# Reshaping a minibinder against shikimate kinase

The surface this binder covers on shikimate kinase from Gemmatimonadota combines a helical patch with neighbouring loops, and mixes hydrophobic side chains with charged ones. The binder has 64 residues arranged in three helices.

Target sequence: MVKRHIVLIGLPGSGKTTVGRLVAERLGTGFVDVDAIIERREGRPITMIFAEKGEAAFREMERKEMETALAGEPAVIGPGGGWAAQPGAIDEAKGRALVVYLRTRPETAAQRAAPEEGTRPLLMGEDPVGRMRQLQKERESFYRTAHAEVDADQKSTPQVVSEVIRLAQSSAGW

Starting binder sequence: SSMEELYRTFRLLERMFERKFGGSRRERDFRRLRRRFERARRSGDTEEAEEVLRDVFFLIYYPQ

This is the structural model for those sequences.
């Protein structure tokens, strides 16, 4: 079986970056962080790029980077956070990658979404859990079109990594 | 990033938010983020200002 990319999707705080790096390490391949690539190329944080270029242009930048990644050597890919919710994006990727949804409860995701510490929730006003719950409600129909779901909430990071590896070996040629 | 760049970015995100979500129930969340940003700017806390920008980006790009 020819190796295919592994694309990880899920809420902010689902562990996509941490799990993705560890899976890539275990598989002996690279981890492609789409938003980090955009930041490195532009020399600025994505918040500034987004503010200056606007939403449509930023979505197109993320789309182009995903296409570049999917056209390259098989890797573990962490797409930008808005990519999975763009109509048709997951379905198009499924022809060229194994798409894995890292499922978390909004409570856990809100706590993990702290950008620097991992133990403090990302503050999105006074109700970060409510915000994350609403985001999950809006995104779940897209996320469920993935090939597979992994419960990233009740499993430890090593357990989640092992499960993604098992999927990569059984379904993506690794 | 200087506080000047962070403030300029906030003003751009503010206009974007108002265009996309003005008059919606999300305005309350944005007003809280604006107050956080204003406090960070007054105190010179660039790290908190950057966090606010990330939260505003999240509010806009991940619609709820």
């Amino acid at each position: 079986m020819v190796k295919r990319h592994i694309v990880l999707i899920g809420l902010p705080g689902s562990g996509k970056t941490t799990v993705g790096r560890l899976v890539a390490e275990r598989l002996g391949t690279g981890f492609v962080d789409v938003d980090a690539i955009i930041e490195r190329r532009e020399g600025r944080p994505i918040t500034m790029i987004f503010a200056e270029k606007g939403e449509a242009a930023f979505r197109e930048m993320e789309r182009k980077e995903m296409e570049t990644a999917l056209a390259g050597e098989p890797a573990v890919i962490g797409p930008g956070g808005g990519w999975a919710a763009q109509p048709g994006a997951i379905d198009e990727a499924k022809g060229r990658a194994l798409v894995v949804y890292l499922r978390t409860r909004p409570e856990t995701a809100a706590q993990r979404a702290a950008p620097e510490e991992g133990t403090r929730p990302l503050l999105m006003g006074e109700d970060p859990v409510g915000r994350m719950r609403q985001l999950q409600k809006e995104r779940e129909s897209f996320y469920r079109t993935a090939h597979a779901e992994v419960d990233a909430d009740q499993k430890s990071t090593p357990q989640v990594v092992s499960e993604v590896i098992r999927l990569a070996q059984s379904s993506a040629g690794w | 990033s200087s506080m000047e760049e962070l403030y300029r970015t906030f003003r751009l995100l503010e206009r974007m938010f108002e265009r996309k979500f003005g008059g919606s129930r999300r305005e309350r969340d944005f007003r809280r983020l604006r107050r956080r940003f204003e406090r960070a700017r007054r105190s010179g806390d660039t790290e908190e200002a950057e966090e606010v920008l990330r939260d505003v980006f999240f509010l806009i790009y991940y619609p709820q």

All structures and binding effects here are inferred by computation, not observed in experiments. Each step makes replacements in the parent sequence, meaning the best design so far, and is judged against it.

## Step 1: leucine 13 to glutamine, leucine 53 to phenylalanine, phenylalanine 57 to tyrosine

If these three replacements are introduced, the prediction is a large impairment of binding. In the parent, binder Leu13 rests on target Phe50 and Ala51, Leu53 on target Thr47, and Phe57 among target Ile46, Thr47, Phe50 and Phe58. The variant has no reliable bound arrangement. Added polar groups may suit this mostly hydrophobic patch poorly, but no single replacement can be blamed.

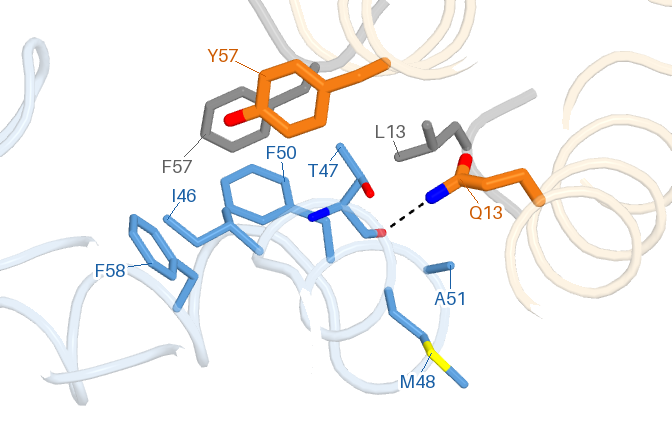
Phenylalanine 57 to tyrosine and leucine 13 to glutamine near target Ile46, Phe50 and Ala51, with old side chains gray, new ones orange and target residues blue. The close-ups each come from a single predicted structure, whose polar contacts are dashed; the description keeps to bonds found in a majority of the models.

## Step 2: phenylalanine 57 to methionine

Binding after changing phenylalanine 57 to methionine is predicted to be much weaker, and the binder cannot be placed with confidence. Methionine is also hydrophobic, so the patch around target Ile46 and Phe50 probably favors the shape and rigidity of the ring on the binder's third helix.

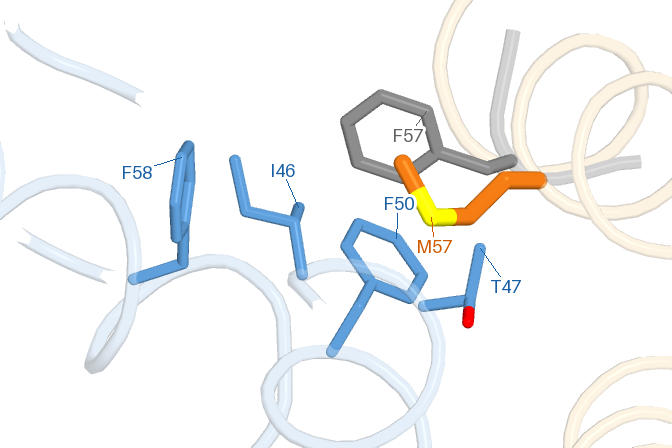
Phenylalanine 57 to methionine beside target Ile46, Thr47, Phe50 and Phe58.

## Step 3: glutamate 5 to tryptophan, leucine 33 to histidine, glutamine 64 to glutamate

Bearing these replacements, the binder is expected to bind far less strongly. Binder Glu5 only grazes target Met48, Gln64 lightly brushes the target helix around Leu135, and Leu33 has no consistent partner. Such sparse contacts do not explain why the variant lacks a dependable fit.

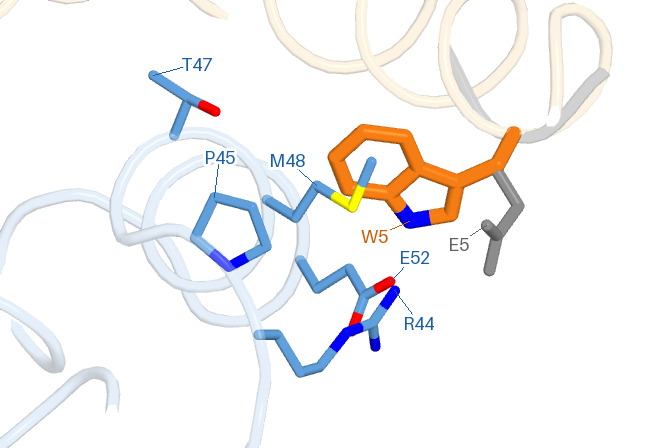
Glutamate 5 to tryptophan, overlaid on the parent's pose, near target Pro45, Met48 and Glu52.

## Step 4: methionine 16 to glutamine

Introducing methionine 16 to glutamine sharply lowers predicted affinity. Met16, on the binder's first helix, lies against target Phe50 and Gly54. Losing that hydrophobic contact may be costly in this parent, but there is no trustworthy model of the variant to show what glutamine does.

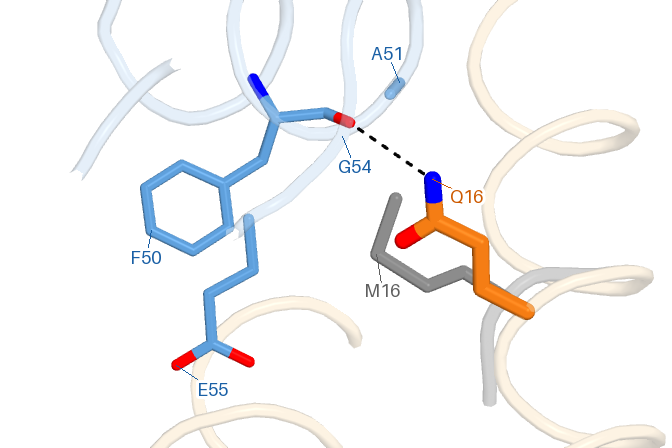
Methionine 16 to glutamine beside target Phe50, Ala51, Gly54 and Glu55.

## Step 5: threonine 9 to isoleucine, arginine 54 to tyrosine, phenylalanine 57 to alanine

If this trio is introduced, the computed verdict is severe impairment, with no convincing complex. In the parent, binder Thr9 meets target Met48, and binder Arg54 just reaches target Thr47. Alanine removes the Phe57 ring, a plausible cause given step 2, although the three effects are not separated.

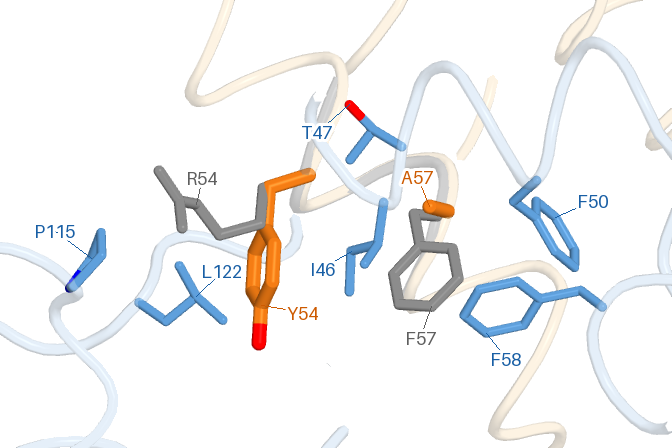
Arginine 54 to tyrosine and phenylalanine 57 to alanine, overlaid on the parent's pose, near target Thr47, Phe50 and Pro115.

## Step 6: serine 1 to phenylalanine, methionine 16 to glutamine, proline 63 to serine

Binding after these replacements is predicted to be much stronger, and all three enter the parent sequence. Where binder Ser1 only grazes target Met48, Phe1 lies against both Pro45 and Met48, nonpolar partners suited to a ring. Binder Gln16 keeps contact with target Phe50 and hydrogen bonds to the backbone of Phe50, Ala51 and Glu55. Binder Ser63 gives up proline's faint contacts, while Tyr61 gains a hydrogen bond to the backbone of target Gly82.

The same glutamine fares badly alone in step 4, so its effect appears to depend on its companions. The credit belongs to the combination.

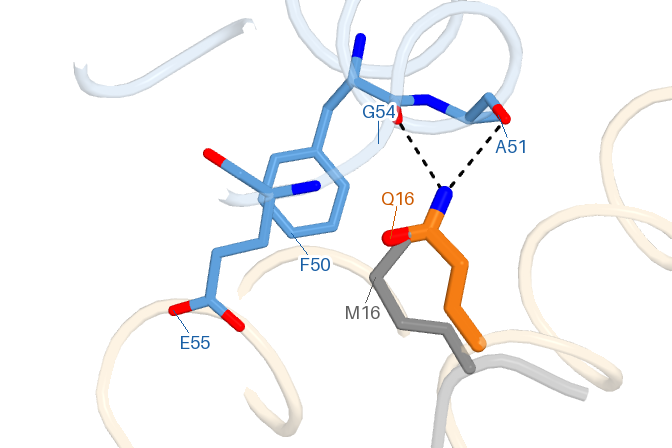
Methionine 16 to glutamine with target Phe50, Ala51, Gly54 and Glu55.

## Step 7: phenylalanine 58 to methionine

Bearing phenylalanine 58 to methionine, the binder has about the same predicted binding strength, and the parent stays. Binder Phe58 touches target Pro12 and Leu123; methionine keeps Pro12 and trades Leu123 for Arg120. This loop-facing position seems less demanding about shape than position 57.

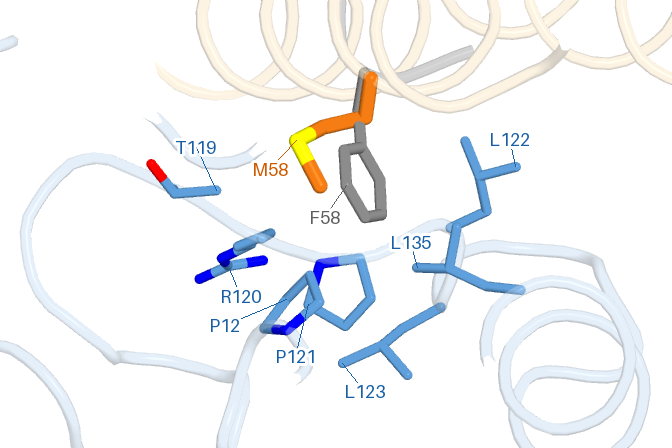
Phenylalanine 58 to methionine near target Pro12, Arg120 and Leu123.

## Step 8: arginine 26 to tyrosine, arginine 32 to phenylalanine

Introducing this pair into the second helix raises predicted affinity, and both are carried forward. Binder Arg26 holds its positive charge close to target Arg131, whereas neutral Tyr26 leans against that residue. Binder Phe32 gives up arginine's salt bridge to target Glu126 and lies along Gly125 and Glu126. Relieved repulsion and new packing may both contribute, even though binder Arg25 now approaches target Arg131 while pairing with Glu138.

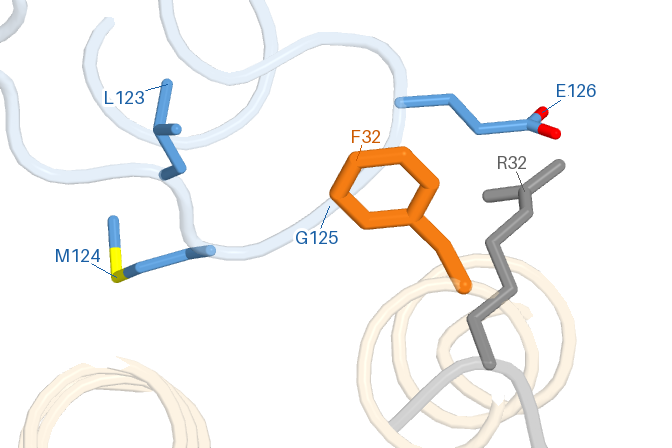
Arginine 32 to phenylalanine beside target Met124, Gly125 and Glu126.

## Step 9: phenylalanine 32 to isoleucine, phenylalanine 57 to serine

If both replacements are made, binding is expected to suffer greatly, and the binder's position becomes uncertain. One ring is removed from target Gly125 and Glu126, the other from target Ile46, Thr47 and Phe50. Small, polar serine probably cannot cover the latter patch, though isoleucine may share the blame.

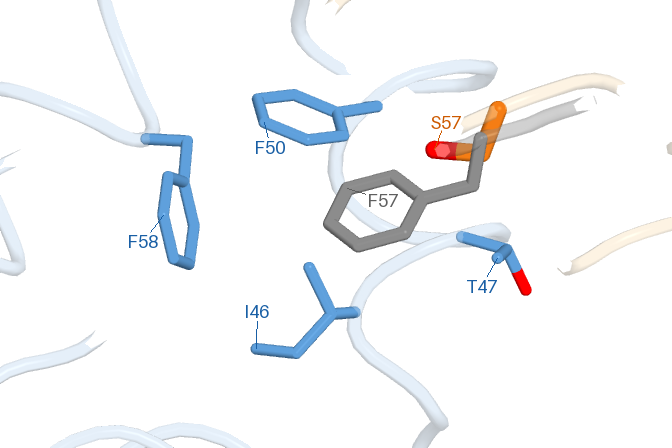
Phenylalanine 57 to serine beside target Ile46, Thr47 and Phe50.

## Step 10: aspartate 55 to tryptophan, leucine 59 to tryptophan, tyrosine 61 to lysine

Modelled binding after these third-helix replacements is much weaker, with no reliable placement. In the parent, binder Asp55 forms a salt bridge with target Arg120, and Leu59 touches target Met124. Binder Tyr61 nestles among target Phe50, Phe58 and Arg59, hydrogen bonding to Glu62 and the Gly82 backbone. Disrupting any of these could account for the loss.

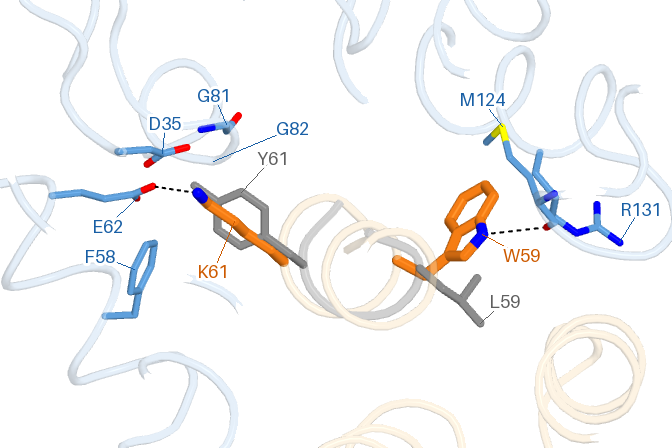
Tyrosine 61 to lysine and leucine 59 to tryptophan near target Phe58, Glu62 and Met124.

## Step 11: aspartate 55 to tyrosine

Bearing aspartate 55 to tyrosine alone, the binder is predicted to bind far less strongly, and no credible complex emerges. Besides pairing with target Arg120, the aspartate hydrogen bonds to the backbone of target Leu123. A bulky, neutral ring cannot keep the salt bridge and may crowd this loop, which would also fit the tryptophan in step 10.

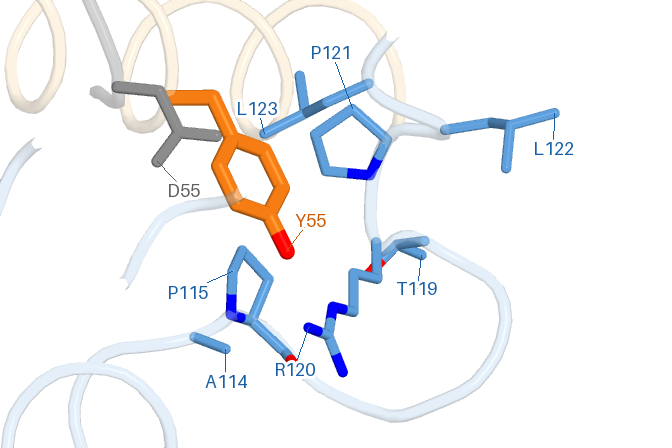
Aspartate 55 to tyrosine beside target Arg120, Leu122 and Leu123.

## Step 12: leucine 13 to tryptophan, tyrosine 61 to arginine

Introducing these two replacements greatly lowers computed affinity and leaves the binding geometry unresolved. Tryptophan may be too large for leucine's place against target Phe50 and Ala51. Arginine could in principle pair with target Glu62, but like lysine it lacks an aromatic ring and would bring positive charge near target Arg59. Neither explanation is tested alone.

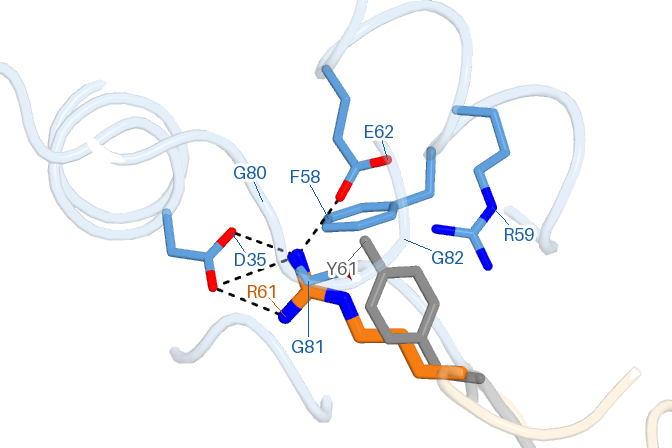
Tyrosine 61 to arginine near target Phe58, Arg59 and Glu62.

## Step 13: leucine 33 to phenylalanine, phenylalanine 57 to leucine

If this pair is introduced, the predicted verdict is a large impairment. Binder Leu57 still reaches target Ile46, Thr47 and Phe50, and Phe33 adds target Gly125 to the existing Met124 contact. However, binder Leu13 and Gln16 lose their packing against target Phe50, and Lys20 loses its salt bridge to target Glu55. The pair seems to preserve local contacts while loosening the first helix's hold.

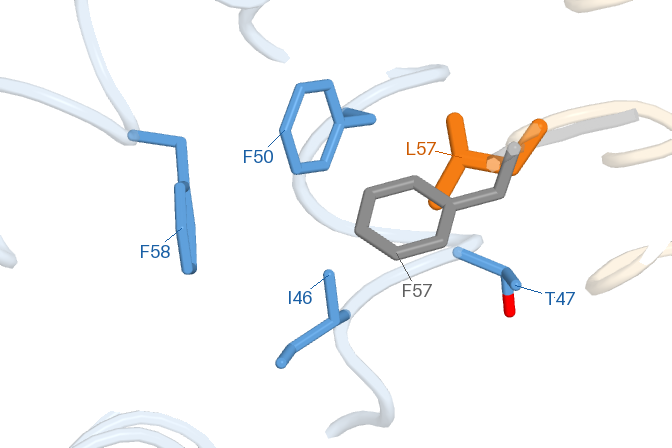
Phenylalanine 57 to leucine beside target Ile46, Thr47 and Phe50.

## Step 14: phenylalanine 1 to tryptophan, lysine 20 to leucine, arginine 54 to glutamine

Binding after these replacements is predicted to be weaker. Binder Trp1 keeps the contacts with target Pro45 and Met48, and Gln54 removes a positive charge near target Arg120 while making only glancing contacts. Binder Leu20 forfeits the salt bridge to target Glu55, and Asp55 loses its hydrogen bond to target Leu123. These losses may outweigh any relief from repulsion.

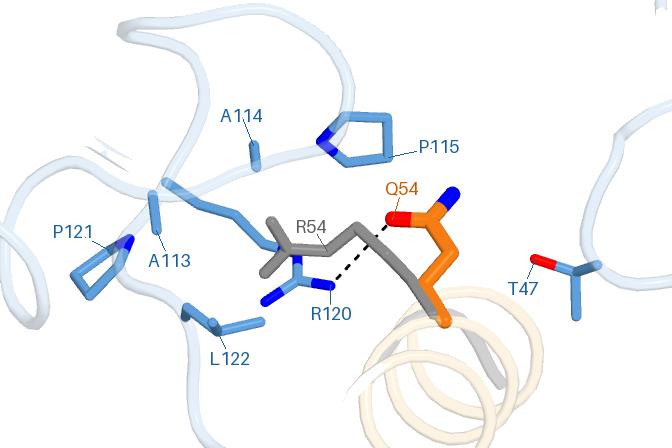
Arginine 54 to glutamine near target Thr47, Pro115 and Arg120.

## Step 15: arginine 25 to methionine, valine 52 to glutamate

Bearing these replacements, the binder is expected to bind about as strongly as before, so neither is kept. Binder Met25 touches target Gln134, shedding both the repulsion from Arg131 and the salt bridge to Glu138. Binder Glu52 gains a salt bridge to target Arg120, but binder Glu51 and Tyr61 lose hydrogen bonds to target Arg120 and Gly82, respectively. Gains and losses appear to cancel.

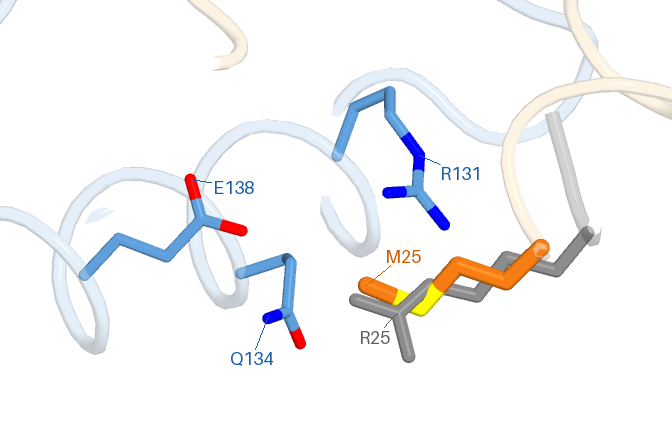
Arginine 25 to methionine near target Arg131, Gln134 and Glu138.

## Step 16: aspartate 29 to phenylalanine

Introducing aspartate 29 to phenylalanine steeply lowers predicted affinity. Asp29, on the binder's second helix, touches target Gly125 and forms a salt bridge with Arg131. Phenylalanine instead meets target Glu126, which binder Phe32 no longer touches. The new contact is apparently a poor substitute for the charge pair.

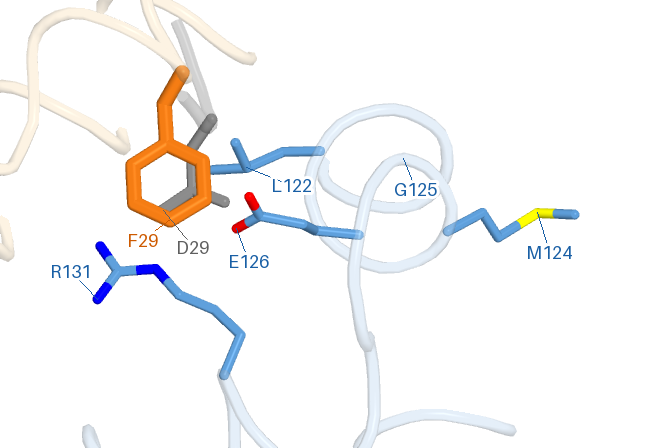
Aspartate 29 to phenylalanine near target Gly125, Glu126 and Arg131.

## Step 17: arginine 54 to tyrosine

If arginine 54 is changed to tyrosine, the prediction is improved binding, and the replacement is kept. Binder Arg54 sits near the like charge of target Arg120, whereas Tyr54 settles against target Thr47, Pro115 and Leu122. Elsewhere, binder Phe58 regains target Pro12, though Arg25 loses its salt bridge to target Glu138.

The ring probably helps by adding packing as well as removing repulsion. The same replacement belongs to the unsuccessful trio of step 5, showing that a poor combination can contain a replacement that is useful in another setting.

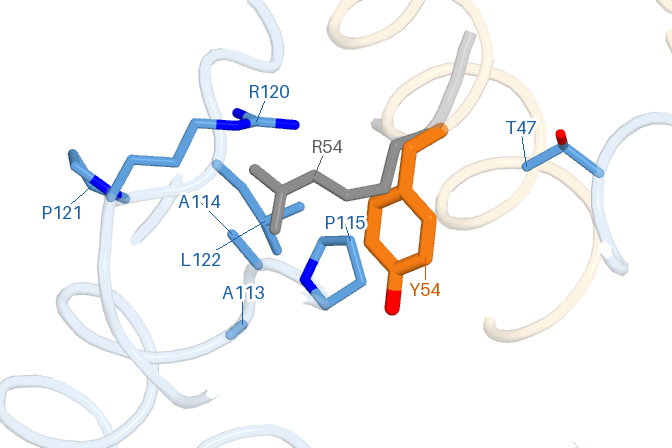
Arginine 54 to tyrosine near target Thr47, Pro115, Arg120 and Leu122.

## The resulting design

The best design comes from step 17 and is predicted to bind far more strongly than the start, with a confidently modelled interface. It carries serine 1 to phenylalanine, methionine 16 to glutamine, arginine 26 to tyrosine, arginine 32 to phenylalanine, arginine 54 to tyrosine and proline 63 to serine.

Final binder sequence: FSMEELYRTFRLLERQFERKFGGSRYERDFRFLRRRFERARRSGDTEEAEEVLYDVFFLIYYSQ

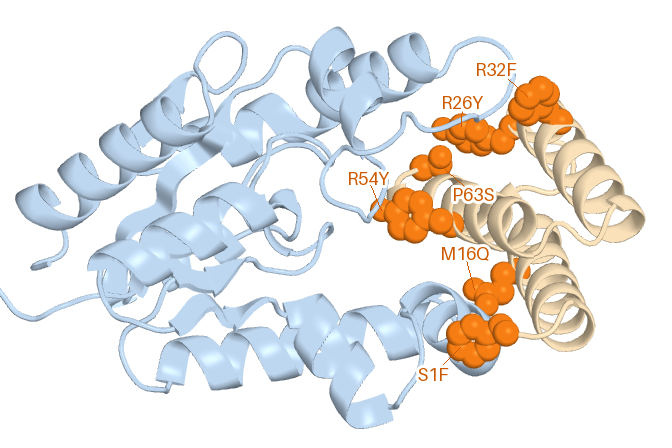
The final complex, with the target pale blue, the binder pale orange and side chains that differ from the start as orange spheres.

## What this target wants from a binder

The predictions favor a hydrophobic centre around target Phe50, built from binder Phe57, Leu13 and Tyr61, whose hydroxyl can also bond to target Glu62. Every variant lacking Phe57 fares much worse, although only methionine is tested alone. The evidence for Leu13 and Tyr61 comes from combined replacements.

Around that centre, they favor small acidic side chains at binder positions 29 and 55, facing target Arg131 and Arg120, and tyrosine at 54. Aromatic rings at 26 and 32 are favored as a pair, and Phe1, Gln16 and Ser63 as a group. Binder position 58 accepts phenylalanine or methionine.

The predictions argue against altering Phe57, trading either aspartate for a bulky ring, or adopting Gln16 without its companions. Where a binder arginine faces a target arginine, as at 26 and 54, they prefer a neutral ring that can lie against the surface.